User: The target is signal peptidase I from Mycoplasmopsis columboralis.

Target sequence: MLPTFKNKENYLIWKTKNVSVGDVIVFSKSDHVVIKKIVAGPHDVIEISENKILVNSIDISEYFIFDNLKQDHLQIKVPEDKYFVLGTNLPKSIDSRSFGFLTQQDIIGKIMFKVS

Starting nanobody, numbered sequentially: EVQLLESGGGLVQPGGSLRLSCAASGRTSSISAMGWFRQAPGKGREFVATIDWSFDFPYYGDSVKGRFTISRDNSKNTAYLQMNSLRAEDTAVYYCAALTRSGVYWSDPSNYDYWGQGTQVTVSS

The predicted pose of the binder on its target:
């Protein structure tokens, strides 16, 4: 079922559960359709603080907005068959920092590109 | 300081329904999310549900998914927990809790800054 829309923006979505770190995915959580980026996958170590995000000791902070983020230090190893997702605007995002990991069962598809 | 006042507990038969309320007062502008935990005798506090205050985004514990619905009414600073299809294992004291920080695990009770006094829910035939 393609494409799927959120927040009046148009996206081309590939309905697949075959996803990788770096993909922007569409998933269902608590009857809400949500779009977030996979930042860490099985066995990755993610560390998040008020001004820094590291995955396997690689700094990926430049891809995110921190904007006076109030964030406890978080360091987690992602379990087998699980994914950790973040929104790019960290202060305004409800993501894995709050609801934890996703499984493939949660995933509807991945964003191929925005149709505007 | 935030104060949380719980109501709506009681005795109900299996398969029945109850609706819990949690009214917040005081420095309510500091609240980022509100939710419930429950505690059966001899057990720790189990996560039930939490809802984000700004984005109206709920999250549920696995044992209550599909049966419980959390909602909020910001005009009354009140969260609601609609509990349907109640089972004997839902018997517990239910504690309302409030978060003031973002980006912390909702299922970890140590992250919640304010707690209600608890209301008893008993599911018995």
């Amino acid at each position: 079922m393609l494409p799927t829309f959120k927040n009046k923006e148009n996206y081309l979505i590939w309905k697949t559960k075959n996803v990788s770190v770096g993909d922007v995915i569409v998933f269902s959580k608590s009857d809400h359709v949500v779009i977030k980026k996979i930042v860490a996958g099985p066995h990755d170590v993610i560390e998040i603080s008020e001004n820094k995000i590291l995955v396997n000791s690689i700094d990926i902070s430049e891809y995110f907005i921190f904007d006076n983020l109030k964030q406890d230090h978080l360091q987690i190893k992602v379990p087998e068959d699980k994914y950790f997702v973040l929104g790019t605007n960290l202060p305004k995002s409800i993501d894995s920092r709050s609801f934890g990991f996703l499984t493939q069962q949660d995933i509807i598809g991945k964003i191929m590109f925005k149709v505007s | 300081e935030v104060q949380l006042l719980e109501s709506g507990g009681g005795l109900v038969q299996p398969g029945g329904s109850l609706r819990l309320s949690c009214a917040a007062s005081g420095r309510t502008s500091s609240i980022s999310a509100m939710g419930w935990f429950r505690q059966a005798p001899g057990k720790g506090r189990e996560f039930v549900a939490t809802i984000d205050w700004s984005f109206d985004f709920p999250y549920y514990g696995d044992s209550v998914k599909g049966r419980f619905t959390i909602s909020r009414d910001n005009s009354k600073n009140t969260a609601y927990l609609q509990m349907n299809s109640l089972r004997a294992e839902d018997t517990a004291v239910y504690y309302c809790a409030a978060l003031t920080r973002s980006g912390v695990y909702w299922s970890d009770p140590s992250n919640y800054d304010y707690w209600g006094q608890g209301t008893q829910v008993t599911v018995s035939s």

Expert: All structures and binding effects discussed here are computed, not measured.

User: The first candidate is P58R, in CDR2. The binder's P58 rests against target H32, and its backbone hydrogen-bonds to target S30. Is predicted binding diminished?

Expert: Yes, greatly. No reliable bound structure emerges, so the cause is uncertain, though proline's rigidity may help shape this loop. The starting design remains the template, the best so far.

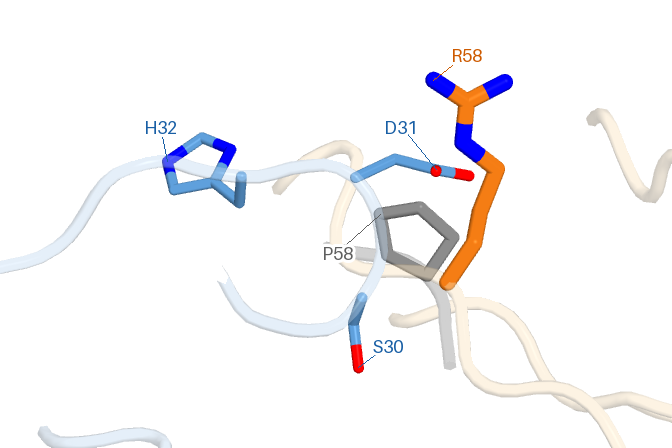
P58R beside target S30, D31 and H32, with the old side chain gray, the new one orange and target residues blue. Only one of the repeated predictions is pictured each time, with dashes for its possible hydrogen bonds; the text goes by what most predictions agree on, which may be fewer bonds.

User: The binder's D56, also in CDR2, only grazes target H32. Tell me whether D56F improves predicted affinity.

Expert: No, it drops sharply, and the complex cannot be modelled with confidence. So marginal a contact does not explain the loss.

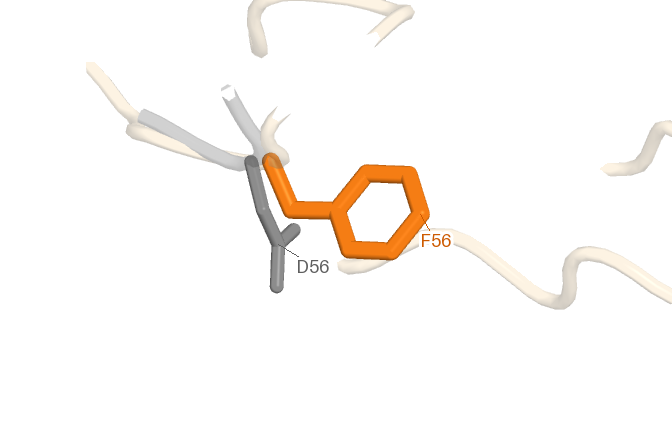
D56F laid onto the template's pose, with no target residue near enough to draw.

User: Is modelled binding enhanced by D56Y, at that same marginal contact?

Expert: No, it is much diminished, again without a dependable pose. Both aromatic replacements fare badly, so the small, polar aspartate may support the loop's own conformation.

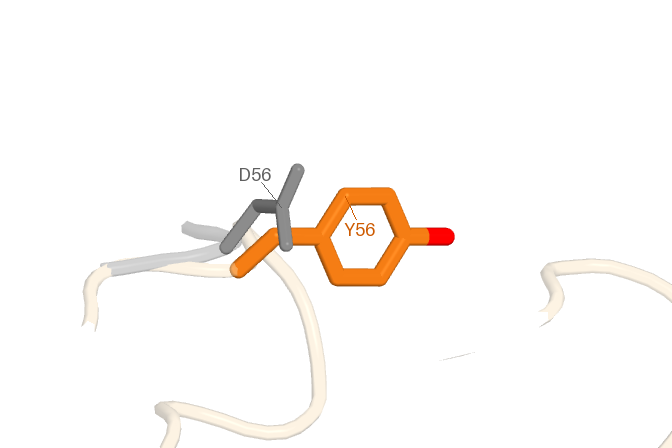
D56Y overlaid on the template's pose, with no target residue close enough to show.

User: In CDR3, Y105 lies against target L74, I76 and R97, with a backbone-to-backbone hydrogen bond to R97. Rate Y105F for predicted binding.

Expert: Beneficial, most likely, and it becomes the template. F105 keeps the same contacts. The greasy patch of L74 and I76 probably prefers a ring without a polar hydroxyl.

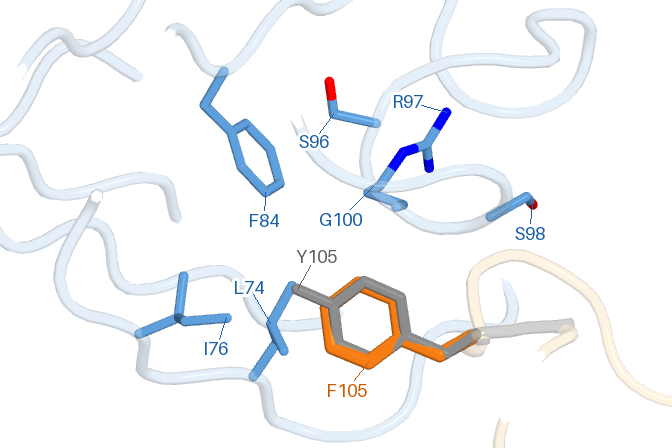
Y105F among target residues including L74, I76 and R97.

User: F57, in CDR2, nestles among target K29, H32, V34, I94 and F99. Does F57Y diminish computed binding?

Expert: Yes. Y57 still meets K29, I94 and F99 but loses H32 and V34. The added hydroxyl seems to keep the ring from seating fully, so F57 stays.

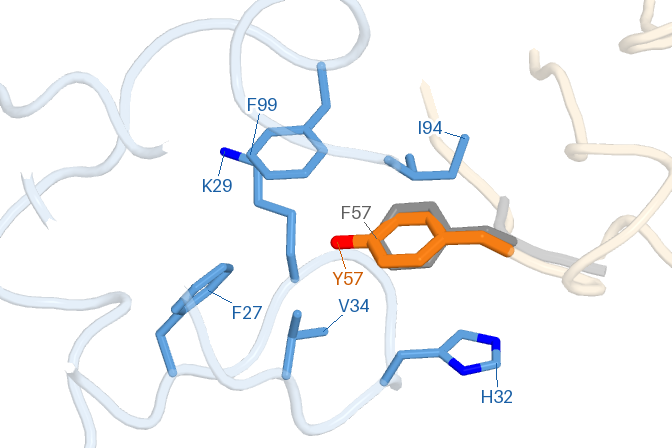
F57Y with target F27, K29, H32, V34, I94 and F99.

User: Does F105Q, replacing the ring that contacts target L74, I76 and R97, improve expected affinity?

Expert: No, it falls steeply, and no trustworthy complex is predicted. A flexible, polar glutamine presumably cannot cover that hydrophobic patch as a ring does.

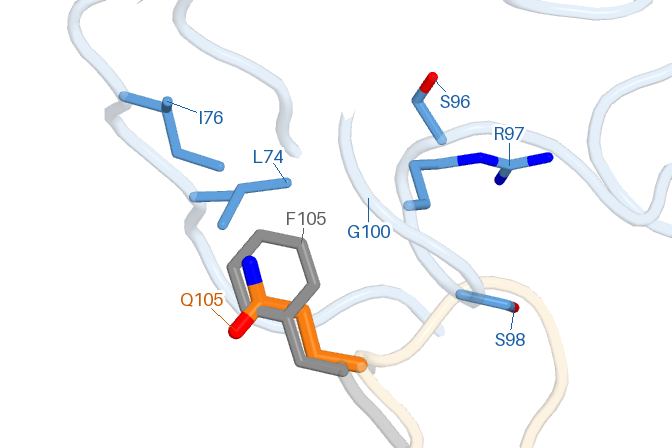
F105Q near target residues including L74, I76 and R97.

User: Y59, in CDR2, touches target K29 and F99 and hydrogen-bonds to the F99 backbone. Is predicted binding enhanced by Y59D?

Expert: Yes, and the template now carries D59 alongside F105. The hydrogen bond goes, but D59 still touches both residues and forms a salt bridge with K29. That charge pairing likely outweighs the loss.

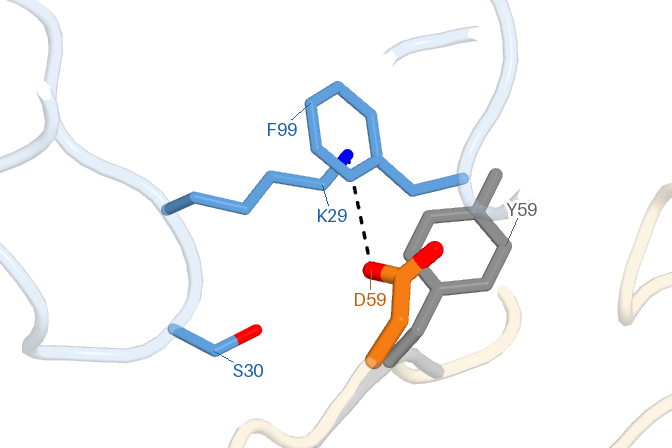
Y59D beside target K29, S30 and F99.

User: Rate P58R on this template, where the proline still contacts target H32 and bonds to S30 through its backbone.

Expert: Harmful to predicted binding, most likely. This time there is a pose: R58 keeps the backbone bond and leans on S30 instead of H32. Elsewhere, binder Y60 loses target S30 and binder V104 loses target D72, suggesting that proline helps position the wider interface. P58 stays.

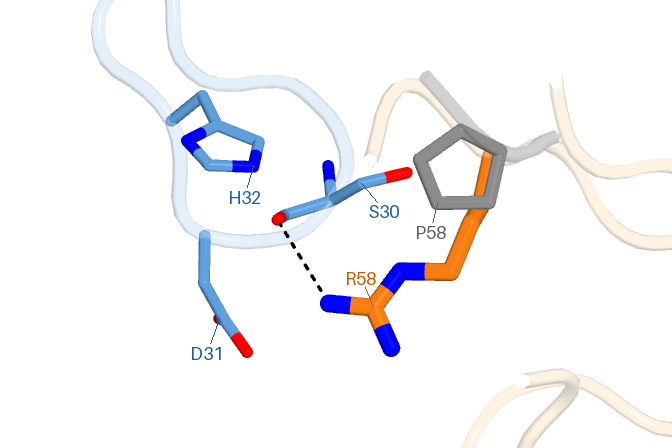
P58R in the D59 template, with target S30, D31 and H32.

User: F55, in CDR2, sits against target K92 and I94. Is modelled binding diminished by F55I?

Expert: No, it is about the same, and the template is unchanged. I55 keeps I94 and gives up K92, so the K92 contact appears to matter little.

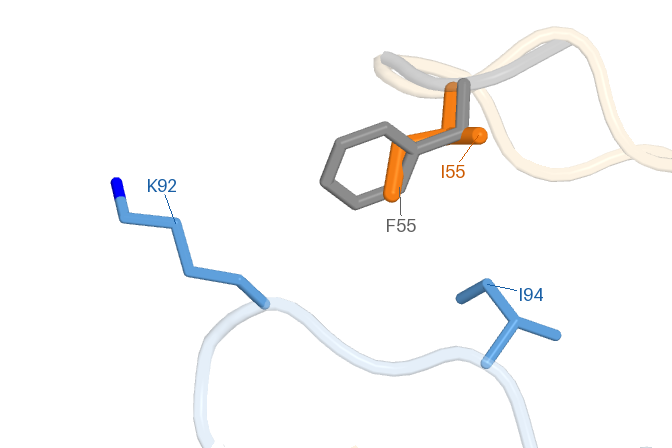
F55I next to target K92 and I94.

User: G103, in CDR3, makes a backbone hydrogen bond to target Q71. Tell me whether G103D improves predicted affinity.

Expert: No, it drops heavily, leaving no credible bound arrangement. An acid may be unwelcome near target D72, although the basic K70 and R97 are also nearby, so this is tentative.

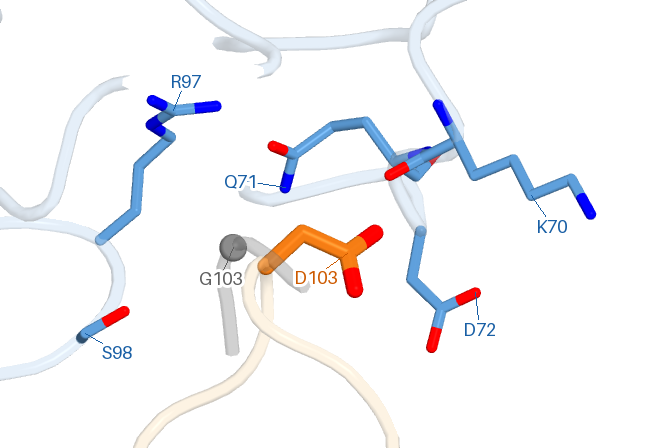
G103D with target K70, Q71, D72, R97 and S98.

User: Is computed binding enhanced by G103K, at the same glycine bonded to target Q71?

Expert: Yes, and K103 joins the template. It keeps the Q71 bond, lies along target Q71, P91 and R97, and hydrogen-bonds to the backbones of target P91 and S93. Lysine's long chain can reach carbonyl oxygens and donate hydrogen bonds to them, which aspartate cannot. This apparently outweighs the like charge of R97 and the loss of the binder's P58 bond to S30 and V104 contact with D72.

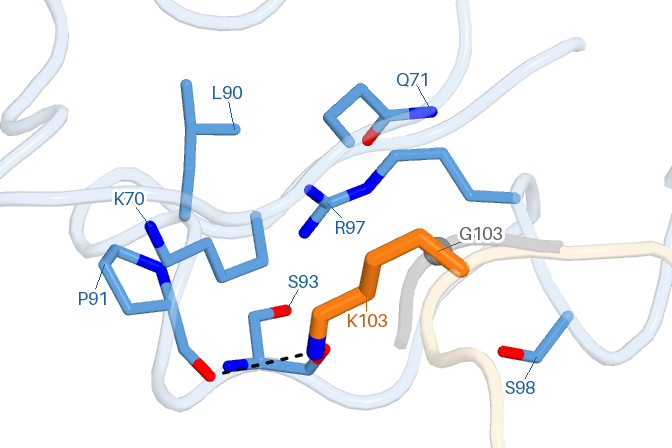
G103K among target residues including Q71, P91, S93 and R97.

User: Rate F55M for expected binding, replacing the ring against target K92 and I94.

Expert: Neutral, most likely, so F55 stays. M55 touches only I94, while binder K103 picks up target L69. Another hydrophobic side chain seems sufficient here.

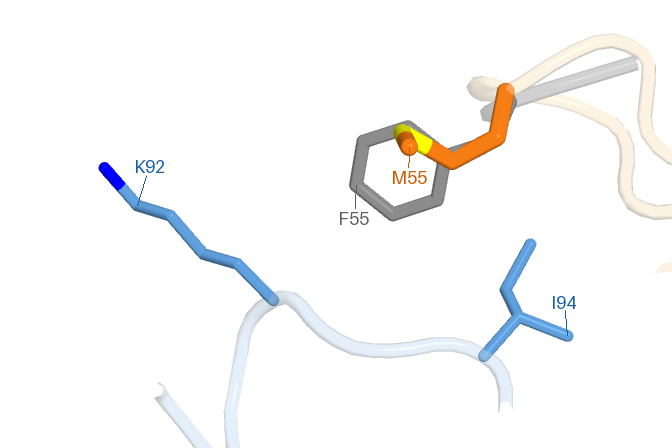
F55M beside target K92 and I94.

User: With K103 present, F55 still meets target K92 and I94. Does F55I diminish predicted binding now?

Expert: No, it is essentially undiminished, and the template stands. Isoleucine again holds I94 alone, supporting the idea that aromaticity is optional here.

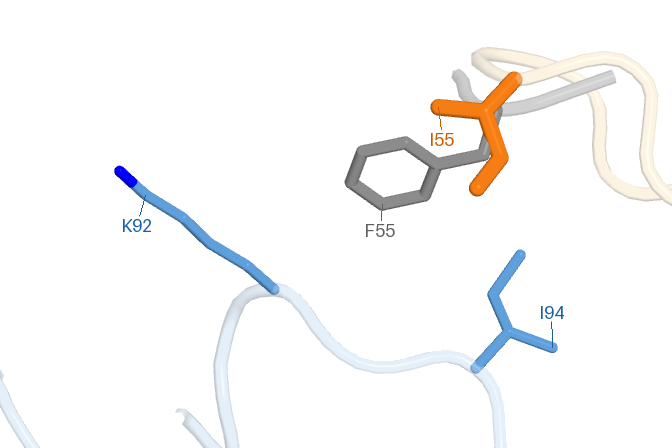
F55I in the K103 template, with target K92 and I94.

User: Does F57T improve modelled affinity? It removes the ring lodged among target K29, H32, V34, I94 and F99.

Expert: No, it drops. T57 reaches only I94 and is probably too small to fill the site. Together with the tyrosine result, this suggests a preference for a large, fully nonpolar side chain.

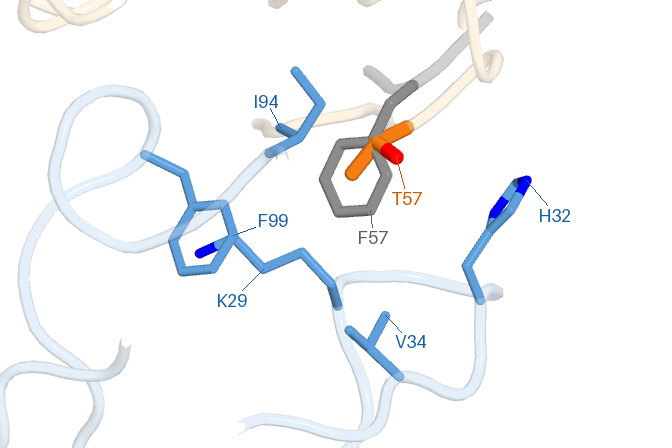
F57T with target K29, H32, V34, I94 and F99.

User: W53, in CDR2, has no lasting contact with the target. Is predicted binding enhanced by W53L?

Expert: No, essentially unaltered. L53 makes no consistent contact either, which probably explains the indifference. The template keeps W53.

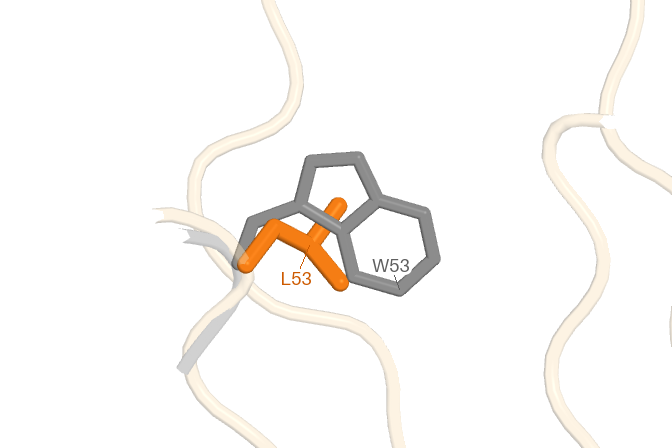
W53L, with no target residue near enough to draw.

User: F105 now touches target L74, I76, R97 and G100, and retains its backbone bond to R97. Rate the reversion F105Y.

Expert: Harmful to computed binding, most likely, so F105 stays. Y105 keeps the other contacts but loses L74. This agrees with the earlier comparison: the hydroxyl seems ill suited to this patch.

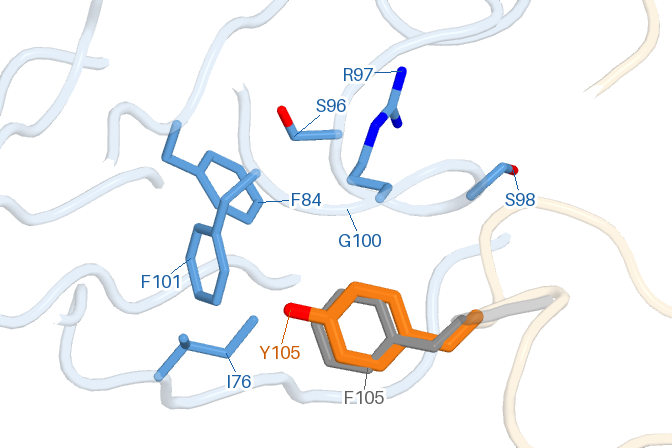
F105Y among target residues including I76, R97 and G100.

User: D52, in CDR2, rests on target I94. Is expected binding diminished by D52E?

Expert: No, it holds about steady, and D52 is retained. E52 also touches I94, while binder D59 loses target F99. The longer acid seems to find nothing new.

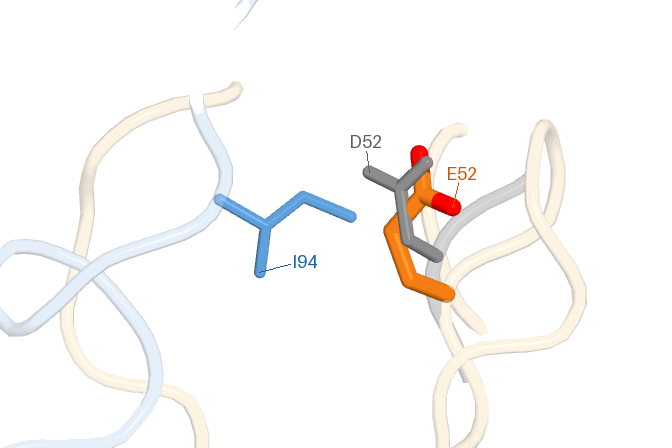
D52E beside target I94.

User: Which design comes out best overall?

Expert: The one carrying Y59D, G103K and Y105F. It is predicted to bind far better than the starting nanobody, with a confidently modelled interface.

Its sequence: EVQLLESGGGLVQPGGSLRLSCAASGRTSSISAMGWFRQAPGKGREFVATIDWSFDFPDYGDSVKGRFTISRDNSKNTAYLQMNSLRAEDTAVYYCAALTRSKVFWSDPSNYDYWGQGTQVTVSS

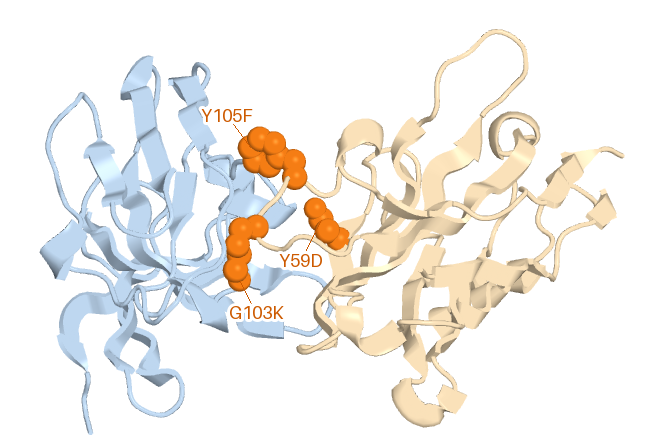
The final complex, with the target pale blue, the binder pale orange and the replaced side chains as orange spheres.

User: What does this target want from a binder?

Expert: The predictions favor plain phenylalanine rings at two binder positions: F57 in the site around target V34, I94 and F99, and F105 against target L74 and I76. They also favor an acid at 59 to pair with target K29, and a lysine at 103 to reach the target's P91 and S93 backbone.

The binder's V104, F105 and W106 make backbone hydrogen bonds with target R97 and S98, and its R101 forms a salt bridge with target D72, though replacements at 101, 104 and 106 are untested. There is latitude for other hydrophobic residues at 55, leucine at 53 and glutamate at 52.

The predictions argue against tyrosine or smaller polar residues at 57 and 105, aromatic rings at 56, arginine in place of P58, and aspartate at 103.